# Fitting a nanobody to a Flavobacteriales sulfurtransferase

A surface that mixes hydrocarbon side chains, charged groups and exposed backbone makes competing demands on a binder. Nonpolar groups need close cover, while polar groups need partners to replace the water they lose. This was the problem posed by a site on a sulfurtransferase from Flavobacteriales, approached here with a 113-residue nanobody. All structures and binding effects below were inferred by computation, not observed in experiments.

Target sequence: MKATIIDVRTVEEFKQSSVQGSLNIPVQEIVQHAEEIKNMEGPIIFCCKSGHRSGLATDYFKGLGVDCSNGGSWLDLM

Starting nanobody: DVQLQASGGGSVQAGGSLRLSCVASQNVFGKKVSGWYRQVPGSQRERVALIVDDEELYAGSVEGRFTISRDNAKNSIYLQMNNLKPEDSAVYYCRAKGRGFYWGQGTQVTVSS

Numbering runs sequentially along each chain, without an antibody scheme. Initially, the binder's CDR2 lay against the target's Ile5, Pro43, Ile45 and Leu77. CDR1 and CDR3 met target Asp76, and the framework reached target Lys2, Leu77 and Met78. Each variant carried one replacement in the binder and was compared with the parent, the best design up to that point.

## Variant 1: E56S

Upon E56S, the complex was predicted to form about as readily as before. Glutamate and serine at this CDR2 position both only grazed target Ala3, so there was little direct contact to lose. Binder Glu63 lost its hydrogen bond to the target's Lys2 backbone without evident cost. The parent was retained.

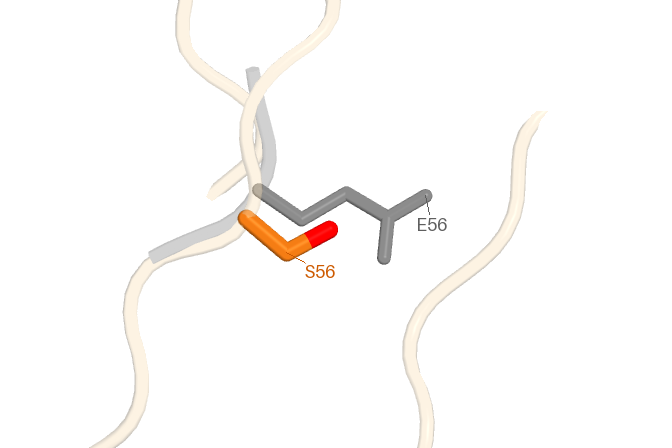
E56S, with the old side chain gray and the new one orange; target residues, blue in close-ups, are too distant to be drawn here. These views use one predicted model apiece and draw its polar contacts as dashes; the description keeps to bonds found in a majority of the models.

## Variant 2: V33I

For V33I, the prediction was essentially no change in binding. Both side chains packed against target Asp76 from CDR1, and the extra carbon found no new partner. Val33 stayed.

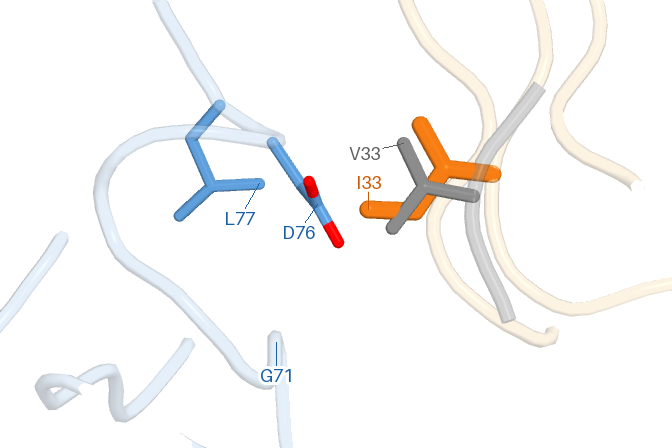
V33I beside target Gly71, Asp76 and Leu77.

## Variant 3: L50A

In the modelled complex, L50A bound less favorably than the parent. Leu50 in CDR2 had rested against target Leu77, and with alanine the binder had no reliable placement. A methyl group was probably too short to sustain this hydrophobic contact, and leucine was kept.

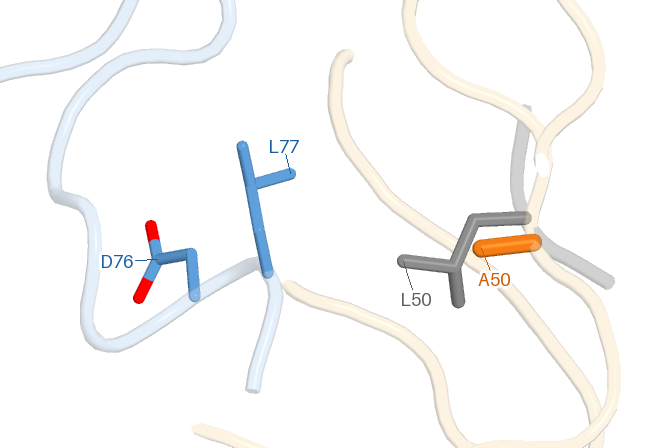
L50A with target Asp76 and Leu77.

## Variant 4: K97Y

K97Y was computed to be an impaired binder. Lys97 in CDR3 had formed a salt bridge with target Asp76, which neutral tyrosine cannot do. The variant's position on the target was uncertain, so the missing charge was only a plausible cause. Lys97 remained.

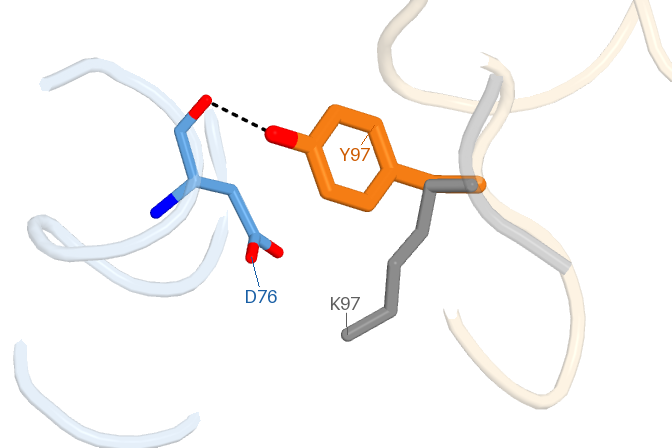
K97Y next to target Asp76.

## Variant 5: E55G

Following E55G, the binder was expected to bind far more strongly. Glu55 in CDR2 had packed against target Pro43 but held its negative charge near target Asp67. Glycine removed that charge, and its backbone hydrogen-bonded to target Ser69.

Nearby, binder Val52 gained contact with target Gly71, binder Asp53 met target Asn70, and binder Asp54 formed a salt bridge with target Lys62. Relief of repulsion and room for the loop to settle probably both helped. This variant became the parent.

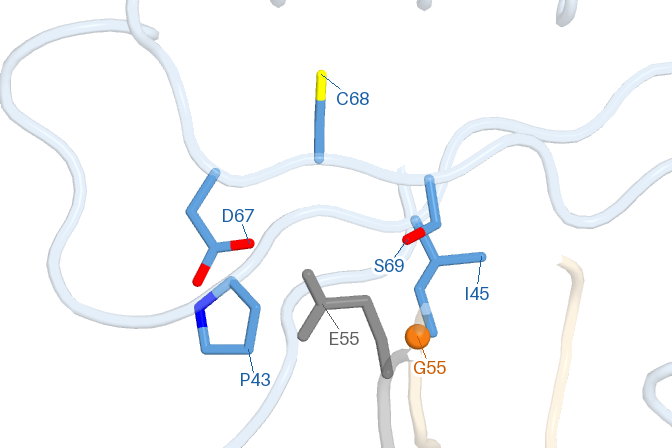
E55G among target Pro43, Ile45, Asp67, Cys68 and Ser69.

## Variant 6: L57G

Predicted affinity fell sharply with L57G. Leu57 in CDR2 had covered Ile5 and Ile45 on the target's strands, and the glycine variant could not be placed with confidence. Removing the side chain presumably left this hydrophobic patch uncovered. The replacement was dropped.

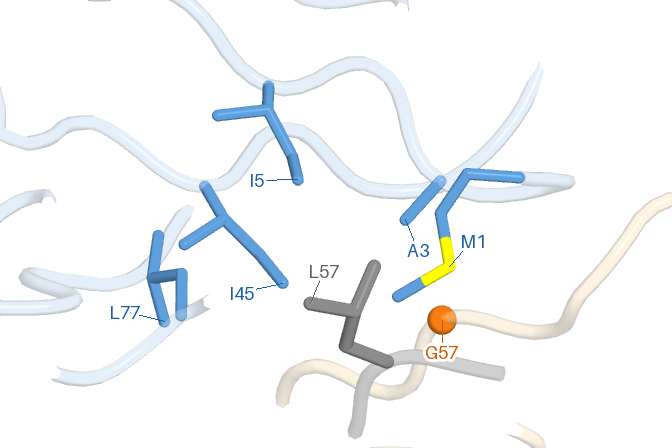
L57G facing target Ala3, Ile5, Ile45 and Leu77.

## Variant 7: F101A

Upon F101A, the modelled complex formed less readily. The ring of Phe101 in CDR3 had lain against target Asp76, whereas alanine made no lasting contact. Even a charged residue offers surface to pack against, and losing that packing probably explained the decline. Phe101 was kept.

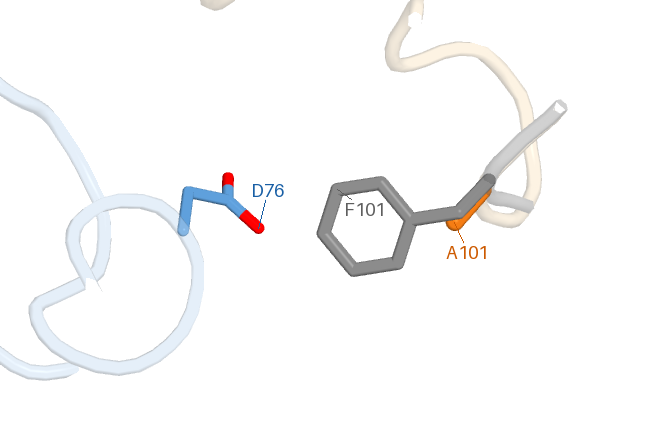
F101A near target Asp76.

## Variant 8: D54T

For D54T, the prediction was better binding. Asp54 in CDR2 had made the salt bridge with target Lys62 and a hydrogen bond to target Ser69. Threonine instead hydrogen-bonded to target Asp67, an acid better suited to a hydroxyl than to another carboxylate.

The wider interface shifted too. Binder Val33 moved from target Asp76 to Leu77, and binder Arg47 packed against target Met78. The backbone bond to target Ser69 passed from binder Gly55 to Val52, while binder Asp53 left target Asn70. The gain may have reflected this whole rearrangement, and D54T joined E55G in the parent.

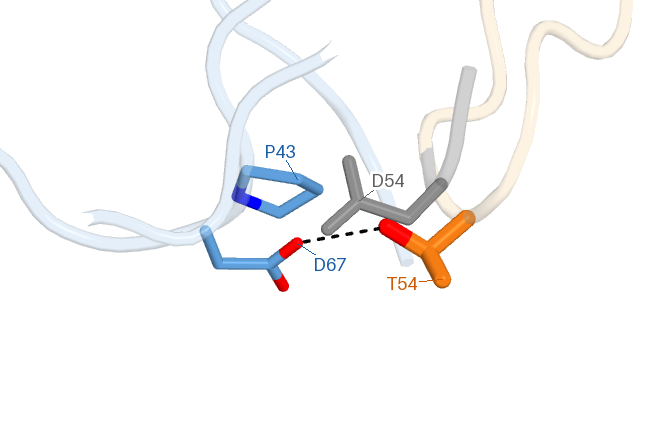
D54T with target Pro43 and Asp67, the old binder superimposed on the new pose.

## Variant 9: L50H

In the modelled complex, L50H bound less favorably than the parent. Histidine still touched target Leu77, but binder Val52 lost its backbone bond to target Ser69. A flat, polar ring was probably a poorer match than leucine for an aliphatic partner. The parent stood.

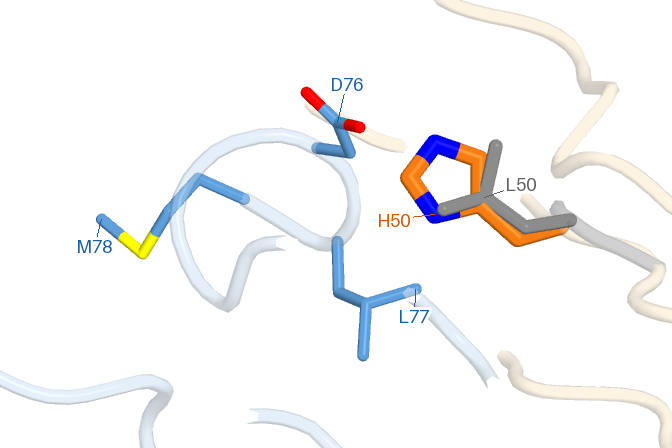
L50H against target Asp76, Leu77 and Met78.

## Variant 10: E56S

On this parent, E56S was computed to impair binding. Glu56 now made backbone-to-backbone hydrogen bonds with target Met1 and Ala3, while its side chain packed against Met1 and bonded to that residue's backbone. Serine preserved only the backbone pairing, and binder Asp53 lost contact with target Ser69.

The earlier neutral replacement apparently became costly once the glutamate had contacts to lose. Glu56 stayed.

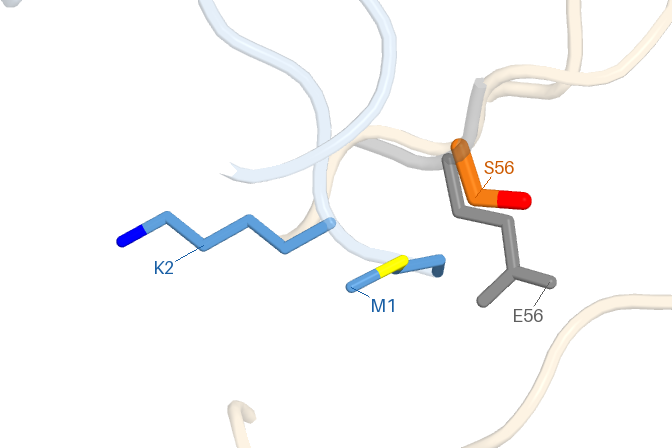
E56S beside target Met1 and Lys2.

## Variant 11: V33I

Following V33I, this parent was expected to bind far more weakly. Val33 now packed against target Leu77. Isoleucine touched both Leu77 and Asp76, while binder Asp53 lost contact with target Ser69. The shifted interface may have had no room for a carbon it once tolerated, though the contacts did not explain so large a loss. Valine was retained.

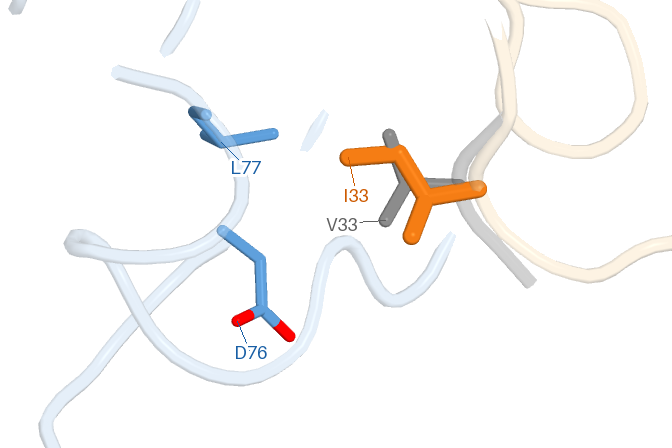
V33I against target Asp76 and Leu77.

## Variant 12: L50F

Predicted affinity dropped steeply with L50F. Phenylalanine kept leucine's contact with target Leu77 and also reached Met78. At target Ser69, binder Val52 lost its backbone bond and binder Asp53 exchanged packing for a hydrogen bond. The bulky ring may have displaced CDR2, despite touching more of the target. It was not carried forward.

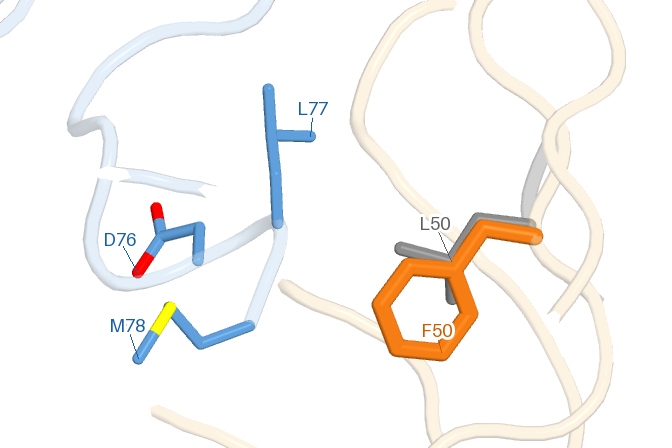
L50F with target Asp76, Leu77 and Met78.

## Variant 13: G55L

Upon G55L, the complex was predicted to form far less readily. Gly55 had only brushed the target, whereas leucine packed against its Pro43, Cys68 and Ser69. Hydrogen bonds were lost from binder Val52 to target Ser69, from Thr54 to Asp67, and from the Glu56 backbone to Met1.

Since uncharged leucine also fared worse than glycine, the position seemed to need smallness or flexibility as well as neutrality. Gly55 remained.

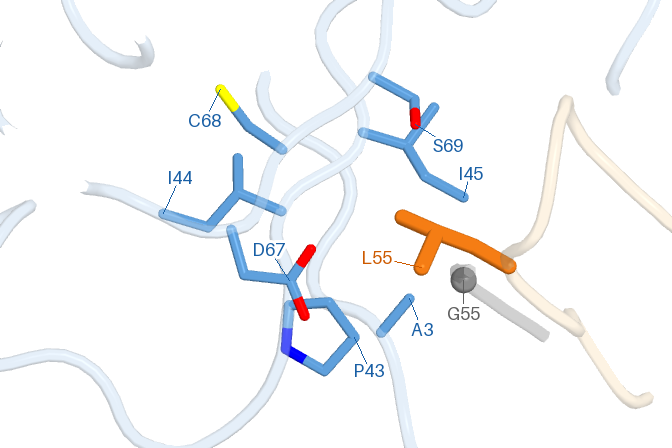
G55L among target Ala3, Pro43, Ile45, Asp67, Cys68 and Ser69.

## Variant 14: L57I

For L57I, the prediction was stronger binding. Both isomers covered target Ile5 and Ile45, but isoleucine traded contact with Ala3 for contact with Leu77. Branching nearer the backbone probably fitted the same hydrophobic bulk more closely to the patch. This variant became the parent.

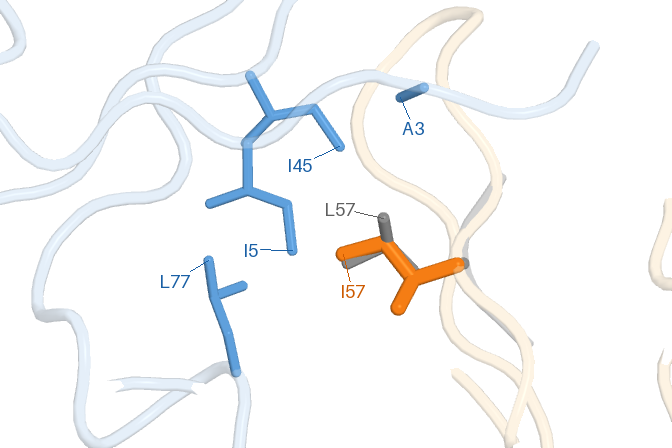
L57I facing target Ala3, Ile5, Ile45 and Leu77.

## Variant 15: E56T

In the modelled complex, E56T bound less favorably than the parent. Threonine preserved glutamate's hydrogen bonds to target Met1 and Ala3 but no longer packed against Met1, and binder Val52 lost its bond to target Ser69. Like serine, it may have been too short to lie along the methionine. Glu56 was kept.

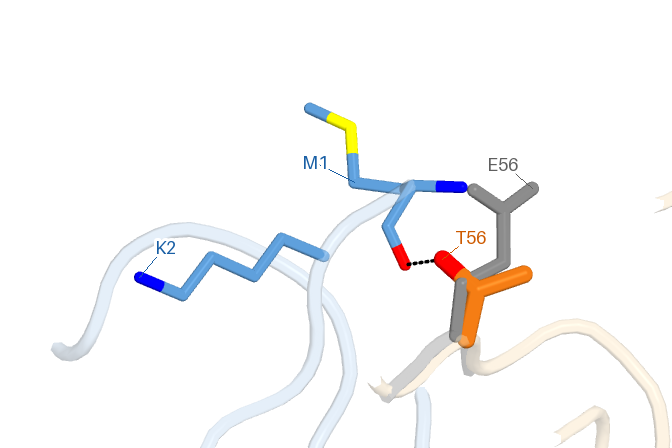
E56T beside target Met1 and Lys2.

## Variant 16: D53G

D53G was computed to be an improved binder. Asp53 in CDR2 had only skimmed target Lys62, Cys68 and Ser69. Glycine just brushed Ser69, and binder Val52 lost its bond to that residue. No new contact explained the gain, although shedding a poorly paired charge or freeing the loop may have helped. D53G was carried forward.

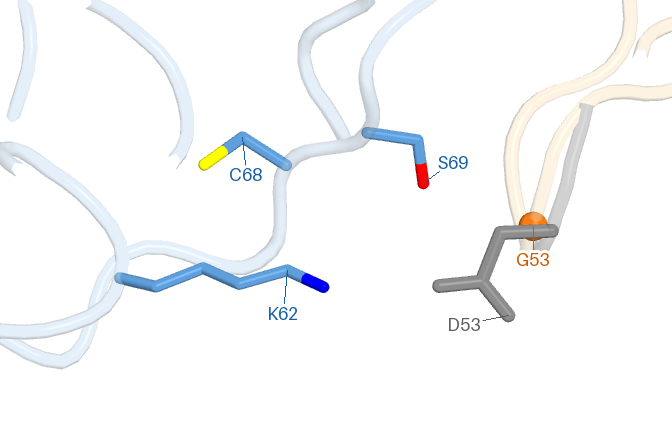
D53G near target Lys62, Cys68 and Ser69.

## Variant 17: L50P

Following L50P, the binder was expected to bind much more weakly. Proline scarcely reached target Leu77, where leucine had packed, although binder Val52 gained contact with target Gly71. Its short ring and constrained backbone probably both hurt the fit. Leu50 stayed.

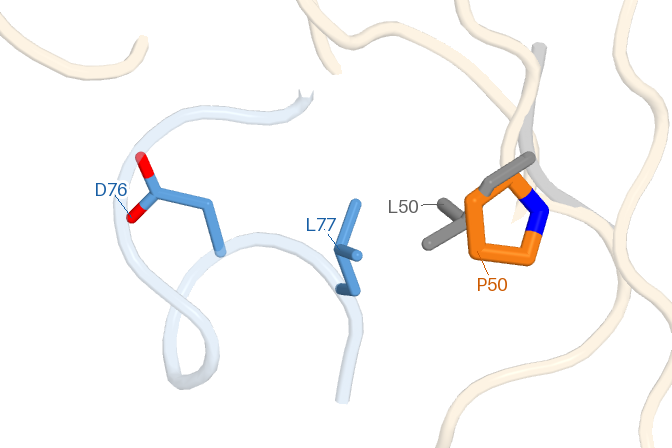
L50P with target Asp76 and Leu77.

## Variant 18: V52A

Predicted affinity declined with V52A. Like valine, alanine at this CDR2 position touched target Ile45, and it restored the backbone bond to target Ser69. That bond apparently did not compensate for thinner hydrophobic cover. The parent was retained.

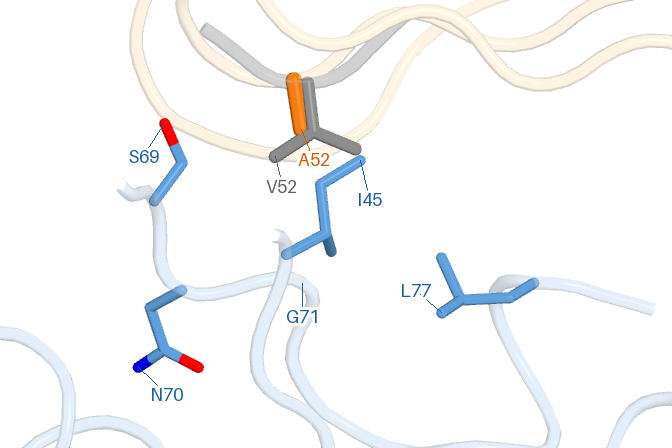
V52A among target Ile45, Ser69, Asn70, Gly71 and Leu77.

## The resulting design

The best design combined D53G, D54T, E55G and L57I, all in CDR2. It was predicted to bind far better than the starting nanobody, with a confidently modelled interface.

Final nanobody: DVQLQASGGGSVQAGGSLRLSCVASQNVFGKKVSGWYRQVPGSQRERVALIVGTGEIYAGSVEGRFTISRDNAKNSIYLQMNNLKPEDSAVYYCRAKGRGFYWGQGTQVTVSS

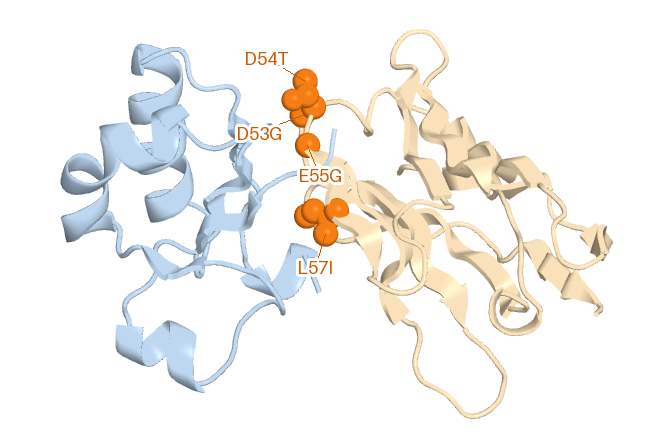
The whole final complex, with the target pale blue, the binder pale orange and the side chains that differ from the start as orange spheres.

## What this target asks of a binder

The predictions favored closely fitted aliphatic side chains over the target's Ile5, Ile45 and Leu77, supplied by binder Val33, Leu50, Val52 and Ile57. Shrinking positions 50, 52 or 57 was unfavorable, as were rings at 50 and, in the shifted interface, isoleucine at 33.

Around target Asp67 and Ser69, they favored a compact, uncharged loop, with glycines at binder positions 53 and 55 flanking the hydrogen-bonding Thr54. The long Glu56 side chain suited target Met1, while target Asp76 was best served by the charge of binder Lys97 and the ring of Phe101. Binder Tyr37, Arg47 and Arg95 bonded to the backbone at the target's C-terminal end, and Glu63 paired with target Lys2, but their importance went untested.

Overall, the models argued against acids facing target Asp67, bulk at binder position 55, and added contacts that disturbed the fit of neighboring residues.